Side-chain swaps in a minibinder against an Asp23/Gls24 family protein

The target is the Asp23/Gls24 family envelope stress response protein from Candidatus Acetothermia bacterium.

Target sequence: MAEARVEVQLPFGRLVLRPEVLAAIVGKTVDQIEGVKLWHPKGFMGVLGGESGVELDFPEPGVISVNVKIAVMYGYPVHEVAQGVQQAVREALEGFAGVRAKEVNVYVQEVFLPELELEGGEDAAE

Starting binder sequence: SESLIFEVEAEDLDGNEFYMFIFEKGDKYYLSPTKNESDPDSGEIVSYVDKFQEYFKKKFEKFFGVDVEILQ

Backbone model:
């Protein structure tokens, strides 16, 4: 039975990448894609961060399957963005961690609006 | 303002274990040594902490396009 971790073999030993690290790799990869951010479940008010929108499975040694929940910014083509996320996540896991990504499933959980800059933060509407 | 992003375990050729931690503060990234402490230098095969840290720093920088500073 494969353990829930990945080992990277090196001439001087090995690195052990636990699921938390692998999820962080995925989350960081998603965060670098324009118009996308990792979706966060539930209402934990910033106590637990980042990678809770990433679910990992380890079907065999050296093999990983990933479910990623994302939010896509309004105005971006959702299908193309999701495909880009899928490809980027696969490349990061395979290139960074040296695992084979059997499945990378991307779920678009919501669409969000771009943040607006407003000048004149004082409200004079009296 | 700083947050722990990664906790990575390493094992040398003698089976000695230690940790590497990546922190993010603003736009900068730092790699800190593990507090594993039993620094198990076993002679010639053992200047490996620096090698692990350098390998991981370069990998992280390459994949995420950032600069990582290794801390003591």
């Amino acid at each position: 039975m494969a353990e829930a971790r990945v080992e990277v073999q090196l001439p001087f030993g090995r690195l052990v990448l636990r699921p938390e690290v692998l999820a962080a790799i995925v989350g960081k990869t998603v965060d670098q894609i324009e118009g996308v951010k990792l979706w966060h479940p539930k209402g934990f008010m910033g106590v637990l961060g980042g990678e809770s929108g990433v679910e990992l499975d380890f079907p065999e040694p050296g093999v990983i399957s990933v479910n990623v929940k994302i939010a896509v910014m309004y105005g971006y083509p959702v299908h193309e963005v999701a495909q880009g996320v899928q490809q980027a996540v696969r490349e990061a896991l395979e290139g960074f961690a040296g695992v084979r990504a059997k499945e990378v499933n991307v779920y678009v959980q919501e669409v969000f609006l771009p943040e607006l800059e407003l000048e004149g933060g004082e409200d004079a509407a009296e | 303002s700083e947050s722990l992003i990664f906790e990575v375990e390493a094992e040398d050729l003698d089976g000695n274990e230690f940790y590497m931690f990546i922190f993010e503060k603003g736009d900068k990234y730092y790699l800190s040594p593990t507090k594993n402490e039993s620094d198990p230098d076993s002679g010639e095969i053992v200047s490996y902490v620096d090698k692990f840290q350098e390998y991981f720093k370069k990998k992280f920088e390459k994949f995420f396009g950032v600069d990582v500073e290794i801390l003591q």

All structures and binding effects described here are computed, not measured.

Is the Lys59Leu variant predicted to bind more strongly than the starting design, our first template? No, about equally. In the binder's helix, Lys59 rests against target Phe96 and hydrogen-bonds to the backbone of target Gly95. Leucine keeps only the packing, suggesting that the bond adds little here. The template stays.

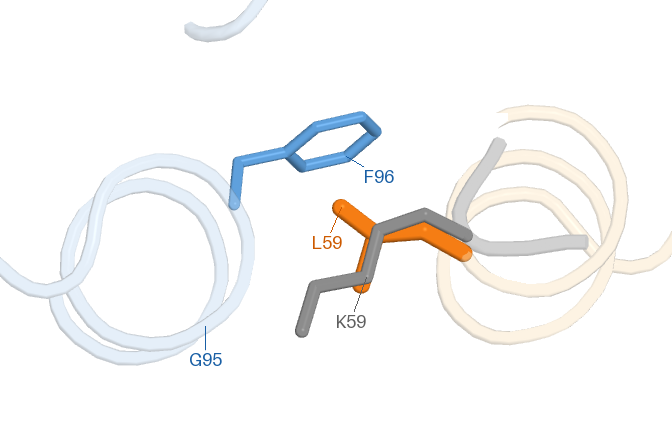
Lys59Leu, with the old side chain gray, the new one orange, and target Gly95 and Phe96 blue. Dashes in these pictures mark polar contacts in a single prediction; the text counts only contacts that most of the models share.

What is the predicted binding consequence of Lys59Gln? Essentially unaltered binding. Glutamine preserves both the bond to target Gly95 and the contact with Phe96, so lysine's charge seems dispensable in this setting. The swap is not adopted.

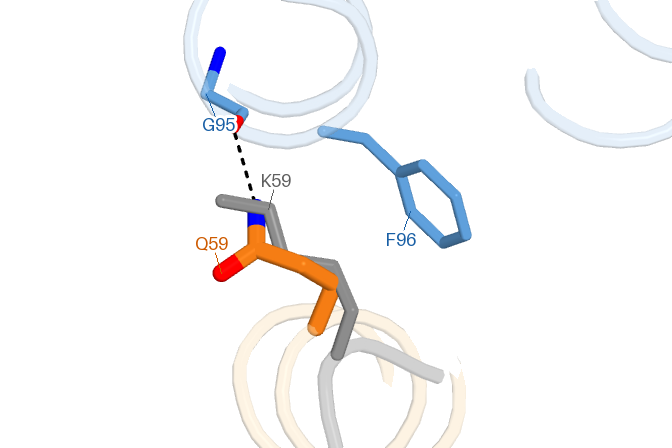
Lys59Gln beside target Gly95 and Phe96.

Does Phe52Arg weaken or strengthen the modelled association? It weakens it greatly. The binder's helical Phe52 nestles against target Leu10, Phe12, Gly13, Arg14 and Leu15, whereas the arginine variant cannot be placed reliably. A charge probably suits this largely nonpolar site poorly, and phenylalanine stays.

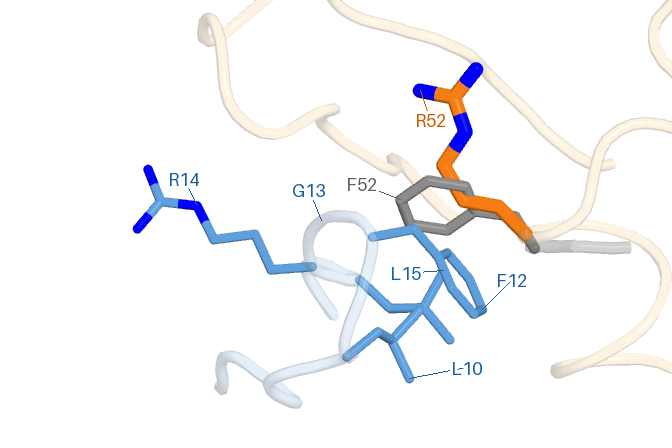
Phe52Arg among target Leu10, Phe12, Gly13, Arg14 and Leu15.

Leu13Trp + Glu24Phe + Phe64Leu: good idea or bad idea for binding? Bad idea; predicted binding drops. In the template, loop residue Leu13 touches target Phe12 and Gly13, strand residue Glu24 pairs with target Lys28, and helical Phe64 meets target Ile25, Lys28, Gln32 and Phe96. The rejected variant has no dependable bound structure, and no single swap can be blamed.

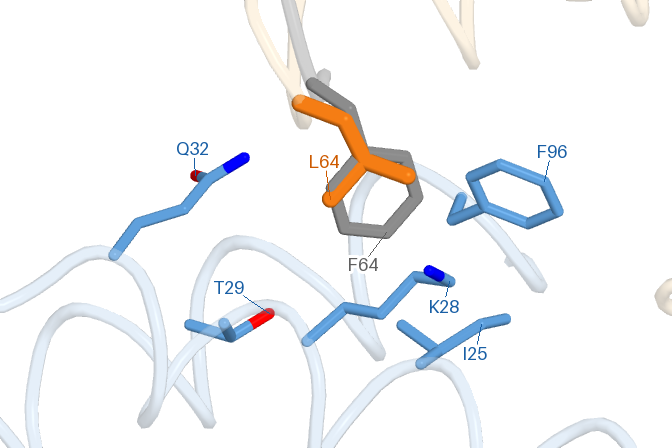
Phe64Leu with target Ile25, Lys28, Thr29, Gln32 and Phe96.

Is Val8Arg an improvement over the template? No, it is predicted to be a large step backward. Val8, on the binder's first strand, sits against target Leu15, Leu17 and Val21. The variant's placement is uncertain, but a long, charged side chain is likely a poor match for that hydrophobic patch. Valine stays.

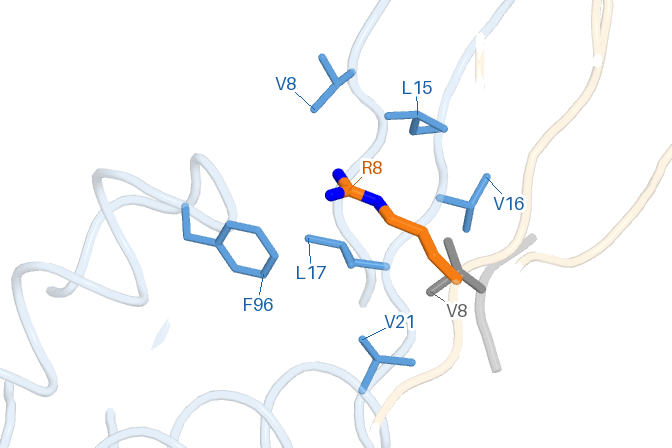
Binder swap Val8Arg near target Leu15, Val16, Leu17 and Val21.

Is Glu7Met + Leu13Ile + Tyr55Val expected to bind more strongly than the template? Yes, and it becomes the new template. Binder Ile13 gives up target Gly13 but adds a backbone hydrogen bond to its packing against Phe12. In the helix, the smaller Val55 keeps target Leu10 and loses Leu15, while strand position 7 only grazes target Val21 either way. Binder Lys59 gains a hydrogen bond to the target's Phe96 backbone, and binder Glu24 loses its salt bridge. The new bonds may explain the gain, though this round isolates no swap.

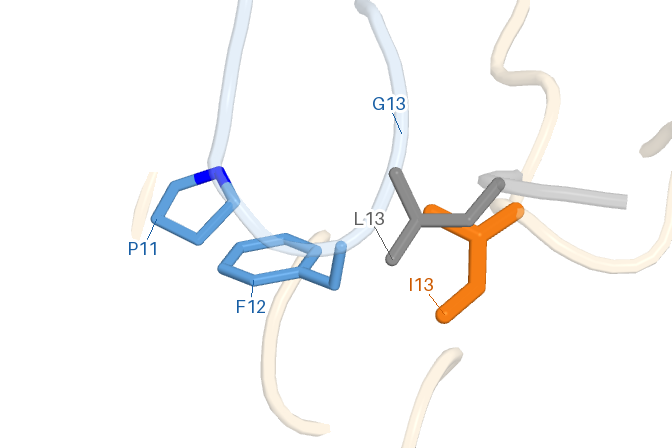
Leu13Ile beside target Pro11, Phe12 and Gly13.

What does Lys59Val do to predicted binding? It reduces it. Valine still touches target Phe96, but its side chain cannot donate the hydrogen bond that lysine now makes to that residue's backbone. That loss is a plausible cause, and lysine is retained.

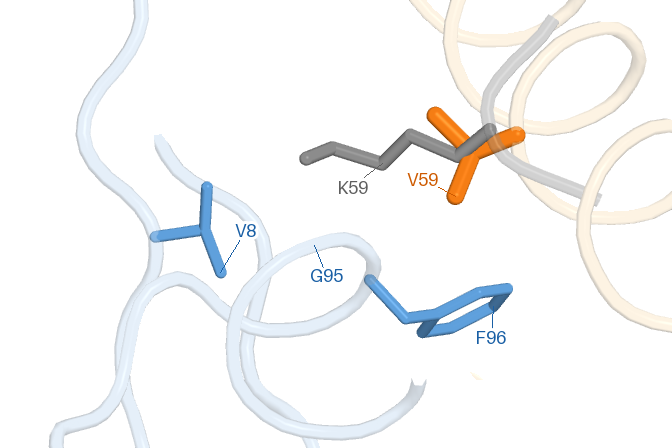
Lys59Val with target Val8, Gly95 and Phe96.

Does Val8Gln + Ala10Gly + Phe52Lys weaken or strengthen the computed association? It weakens it sharply, so the template stands. Binder Val8 and Phe52 cover hydrophobic ground around target Leu15, while Ala10 merely brushes target Arg14 and Leu15. The variant settles into no trustworthy position. Polar replacements may spoil the packing, and glycine may loosen the strand, but their effects cannot be separated.

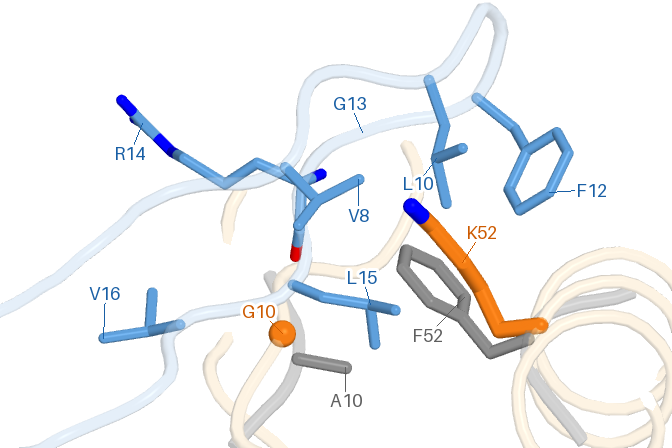
Phe52Lys and Ala10Gly, overlaid on the template's pose, near target Leu10, Phe12, Arg14 and Leu15.

Is Lys59Glu a good idea or a bad one for binding? A bad one; predicted affinity falls and lysine stays. Glutamate touches target Phe96 without bonding to its backbone, as expected of a carboxylate with no hydrogen to donate. Binder Phe64 loses contact with Phe96 too, which may add to the cost.

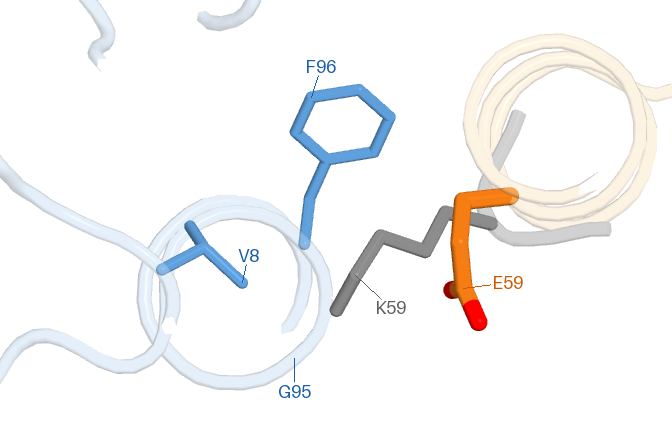
Lys59Glu with target Val8, Gly95 and Phe96.

Is Lys59Leu an improvement over the current template? No, it is a predicted step backward and is dropped. Leucine leans on target Phe96 but forfeits the hydrogen bond, and binder Phe64 loses a contact with target Thr29. The same swap is neutral in the first round, so lysine apparently matters more once it bonds to the backbone of Phe96 rather than Gly95.

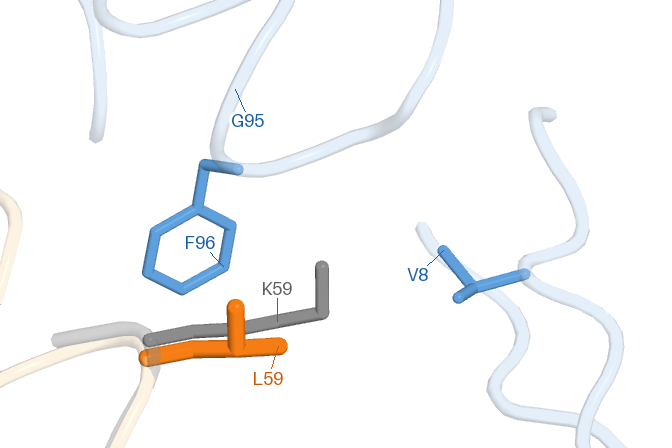
Lys59Leu with target Val8, Gly95 and Phe96.

Is the Asp12Tyr variant a stronger binder than the template? No, it is modelled as weaker and is set aside. At the end of the binder's first strand, Asp12 hardly reaches target Phe12 and Gly13. Tyrosine does settle against Phe12, but binder Tyr48 loses its own contact there, and binder Phe64 parts from target Thr29. The new ring may simply compete with an existing one.

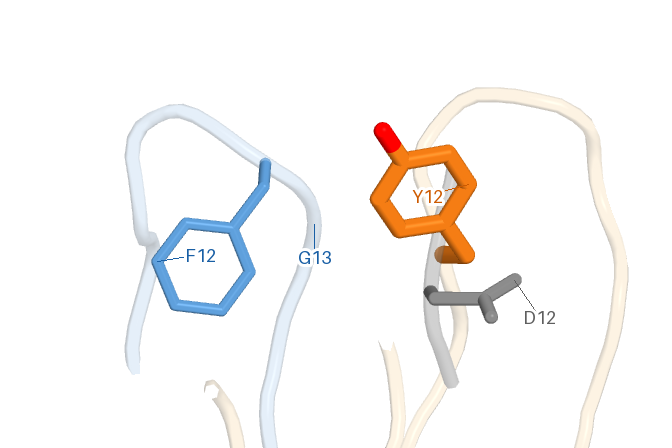
Asp12Tyr beside target Phe12 and Gly13.

How does Phe52Tyr + Phe56Thr + Lys59Val affect binding? Predicted binding is much reduced, and the template is kept. These helix swaps add a hydroxyl to the ring lying by target Leu10 and Phe12, remove a ring from target Phe96, and take away the donor to Phe96's backbone. Lys59Val is already unfavorable alone; without a reliable model of the complex or separate tests, the other swaps' shares remain unknown.

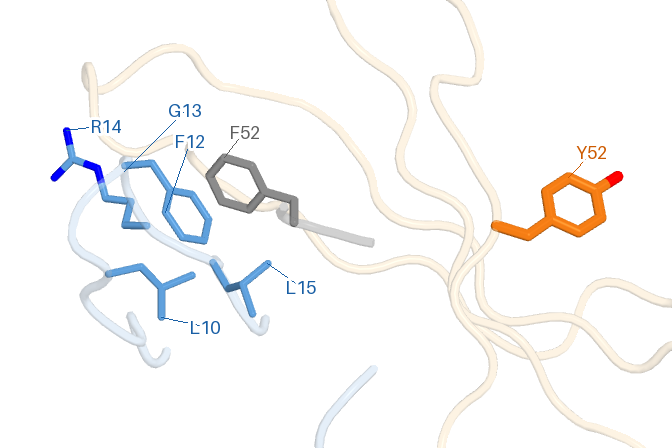
Phe52Tyr, overlaid on the template's pose, among target Leu10, Phe12, Gly13, Arg14 and Leu15.

Does Lys51Tyr weaken or strengthen the predicted association? It weakens it, so lysine remains. The binder's helical Lys51 lies against target Phe12, and tyrosine keeps that contact while also reaching target Leu10. The contacts do not explain the decline.

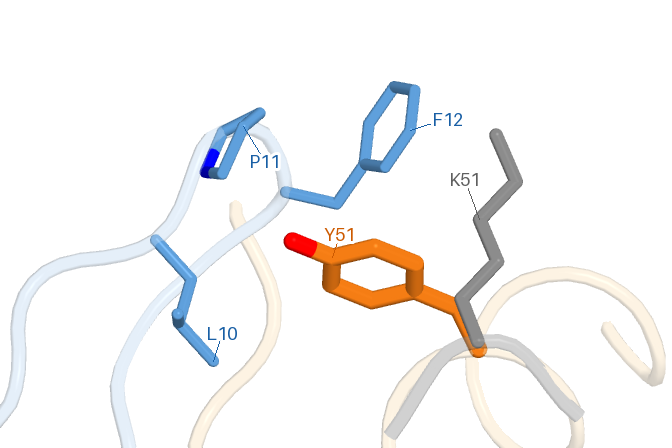
Lys51Tyr near target Leu10, Pro11 and Phe12.

Leu4Tyr + Phe6Asp + Tyr29Asp: good or bad for binding? Bad; computed binding falls steeply, and none is kept. On the binder's first strand, Tyr4 reaches target Ala24 where leucine has no lasting contact, but Asp6 touches only target Val21 in place of phenylalanine's Ala24, Ile25 and Lys28. On the third strand, Asp29 trades tyrosine's packing and hydrogen bond with target Lys28 for a salt bridge. A charge against the target helix's nonpolar face is a likely liability, although it is not tested alone.

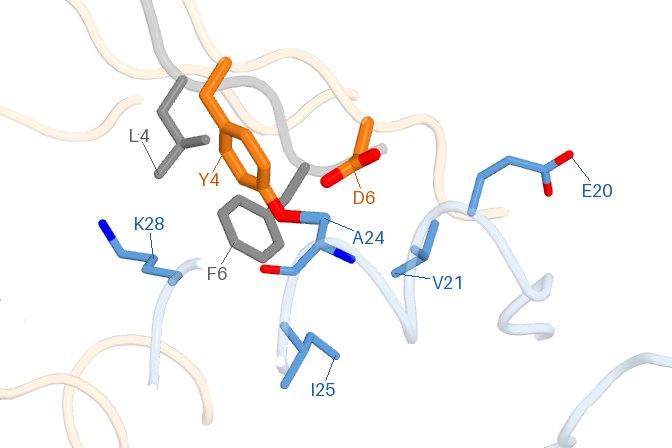
Phe6Asp and Leu4Tyr near target Val21, Ala24, Ile25 and Lys28.

Does Asp12Tyr + Val55Leu + Phe63Asn improve on the template? No, it is a major predicted setback and is discarded. Binder Tyr12 again meets target Phe12, and Leu55 keeps valine's contact with target Leu10. In the helix, Asn63 retains target Ala92 and Phe96 but loses Gly95, while binder Glu24 regains its salt bridge. Asp12Tyr is unfavorable by itself, and a polar amide on a hydrophobic patch may deepen the loss.

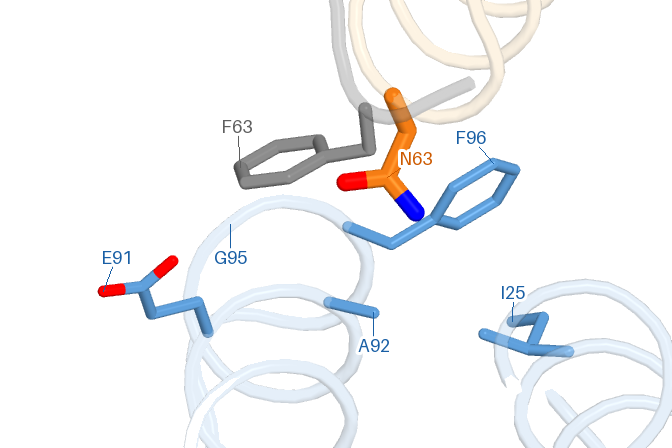
Phe63Asn with target Ile25, Glu91, Ala92, Gly95 and Phe96.

Is the Phe6Met variant predicted to be a stronger binder? Yes, stronger, and it becomes the template. Methionine keeps target Ala24 and Ile25 and exchanges Lys28 for Val21. Binder Glu9 gains packing against target Val16, although binder Phe60 loses target Phe96. A flexible nonpolar chain may fit this helix face better than a rigid ring.

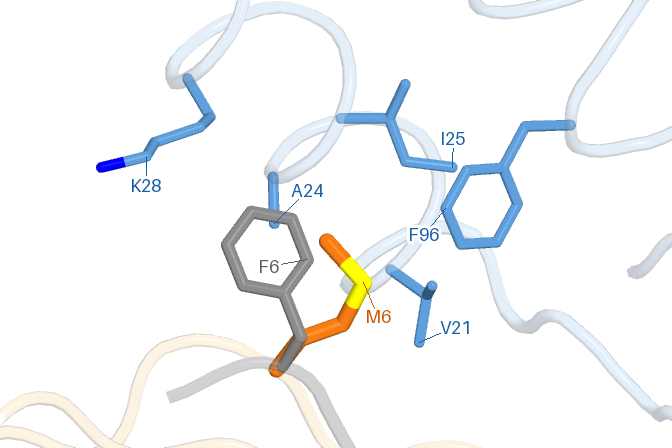
Phe6Met among target Val21, Ala24, Ile25, Lys28 and Phe96.

What is the binding consequence of Phe63Val? Predicted binding is enhanced, and the swap joins the template. Valine holds on to target Ala92 and Phe96 while giving up Gly95. Binder Met6 and Phe60 now both reach target Phe96, and Phe60 also meets target Lys28. A smaller side chain that remains hydrophobic may let these other residues close in.

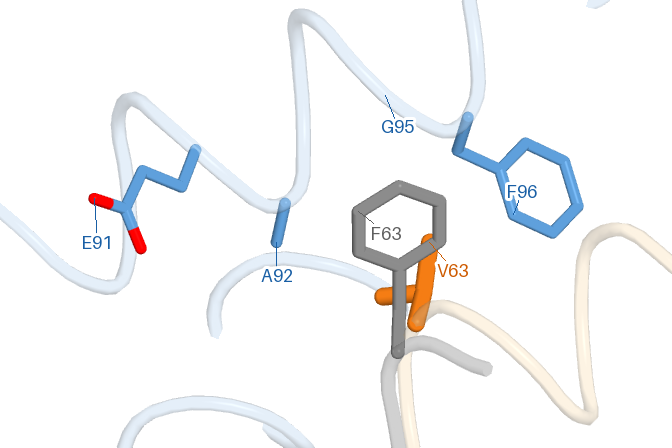
Phe63Val beside target Glu91, Ala92, Gly95 and Phe96.

Does Ile5Trp + Tyr29Trp + Tyr48Met weaken or strengthen the modelled association? It weakens it severely, leaving the template unchanged. Binder Ile5 skims target Ala24 and Lys28, whereas Trp5 has no stable contact. Trp29 rests on target Lys28 without tyrosine's hydrogen bond, and Met48 preserves the contact with target Phe12. Binder Val8 loses target Leu15 and Leu17, and Met6 loses target Phe96, suggesting that the combination unseats the first strand.

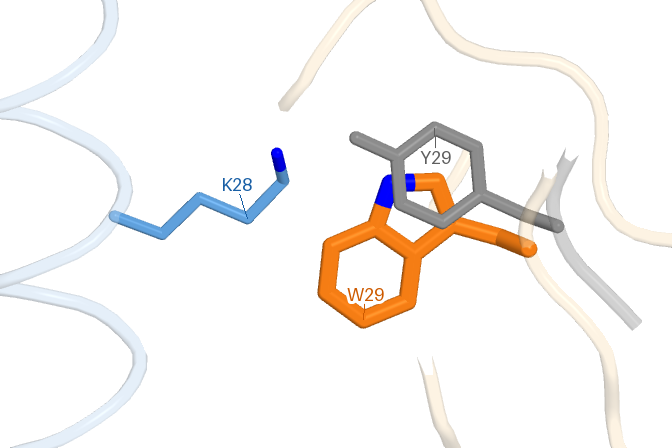
Tyr29Trp beside target Lys28.

The best design overall carries Phe6Met + Glu7Met + Leu13Ile + Tyr55Val + Phe63Val. It is predicted to bind far better than the starting design, with a confidently modelled interface.

Final binder sequence: SESLIMMVEAEDIDGNEFYMFIFEKGDKYYLSPTKNESDPDSGEIVSYVDKFQEVFKKKFEKVFGVDVEILQ

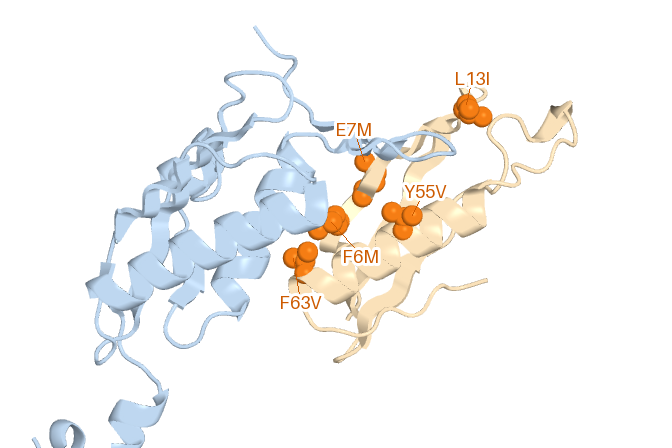
The final complex, with the target pale blue, the binder pale orange, and side chains that differ from the start as orange spheres.

The predictions favor a binder that pairs with the target's strand and covers the hydrophobic surface beside it. Binder Glu9, Glu11 and Ile13 make backbone hydrogen bonds to target Val16, Arg14 and Phe12, and the glutamates add salt bridges to target Arg18 and Arg14. Nonpolar side chains are preferred alongside: methionine at binder position 6, valine at 8 against target Leu15 and Leu17, and phenylalanine at 52 against the stretch from target Leu10 to Leu15.

Around target Phe96, the favored binder has aromatic Phe56 and Phe60, a small hydrophobic residue at 63, and Lys59 donating a hydrogen bond to the backbone. Binder Tyr29 and Phe64 hold the target helix at Lys28. The predictions argue against charges at positions 8 and 52, and more tentatively against polar residues at 6 and 63. They also disfavor removing the donor at 59 once it reaches target Phe96, or placing tyrosine at 12 or 51, even though those rings make new contacts.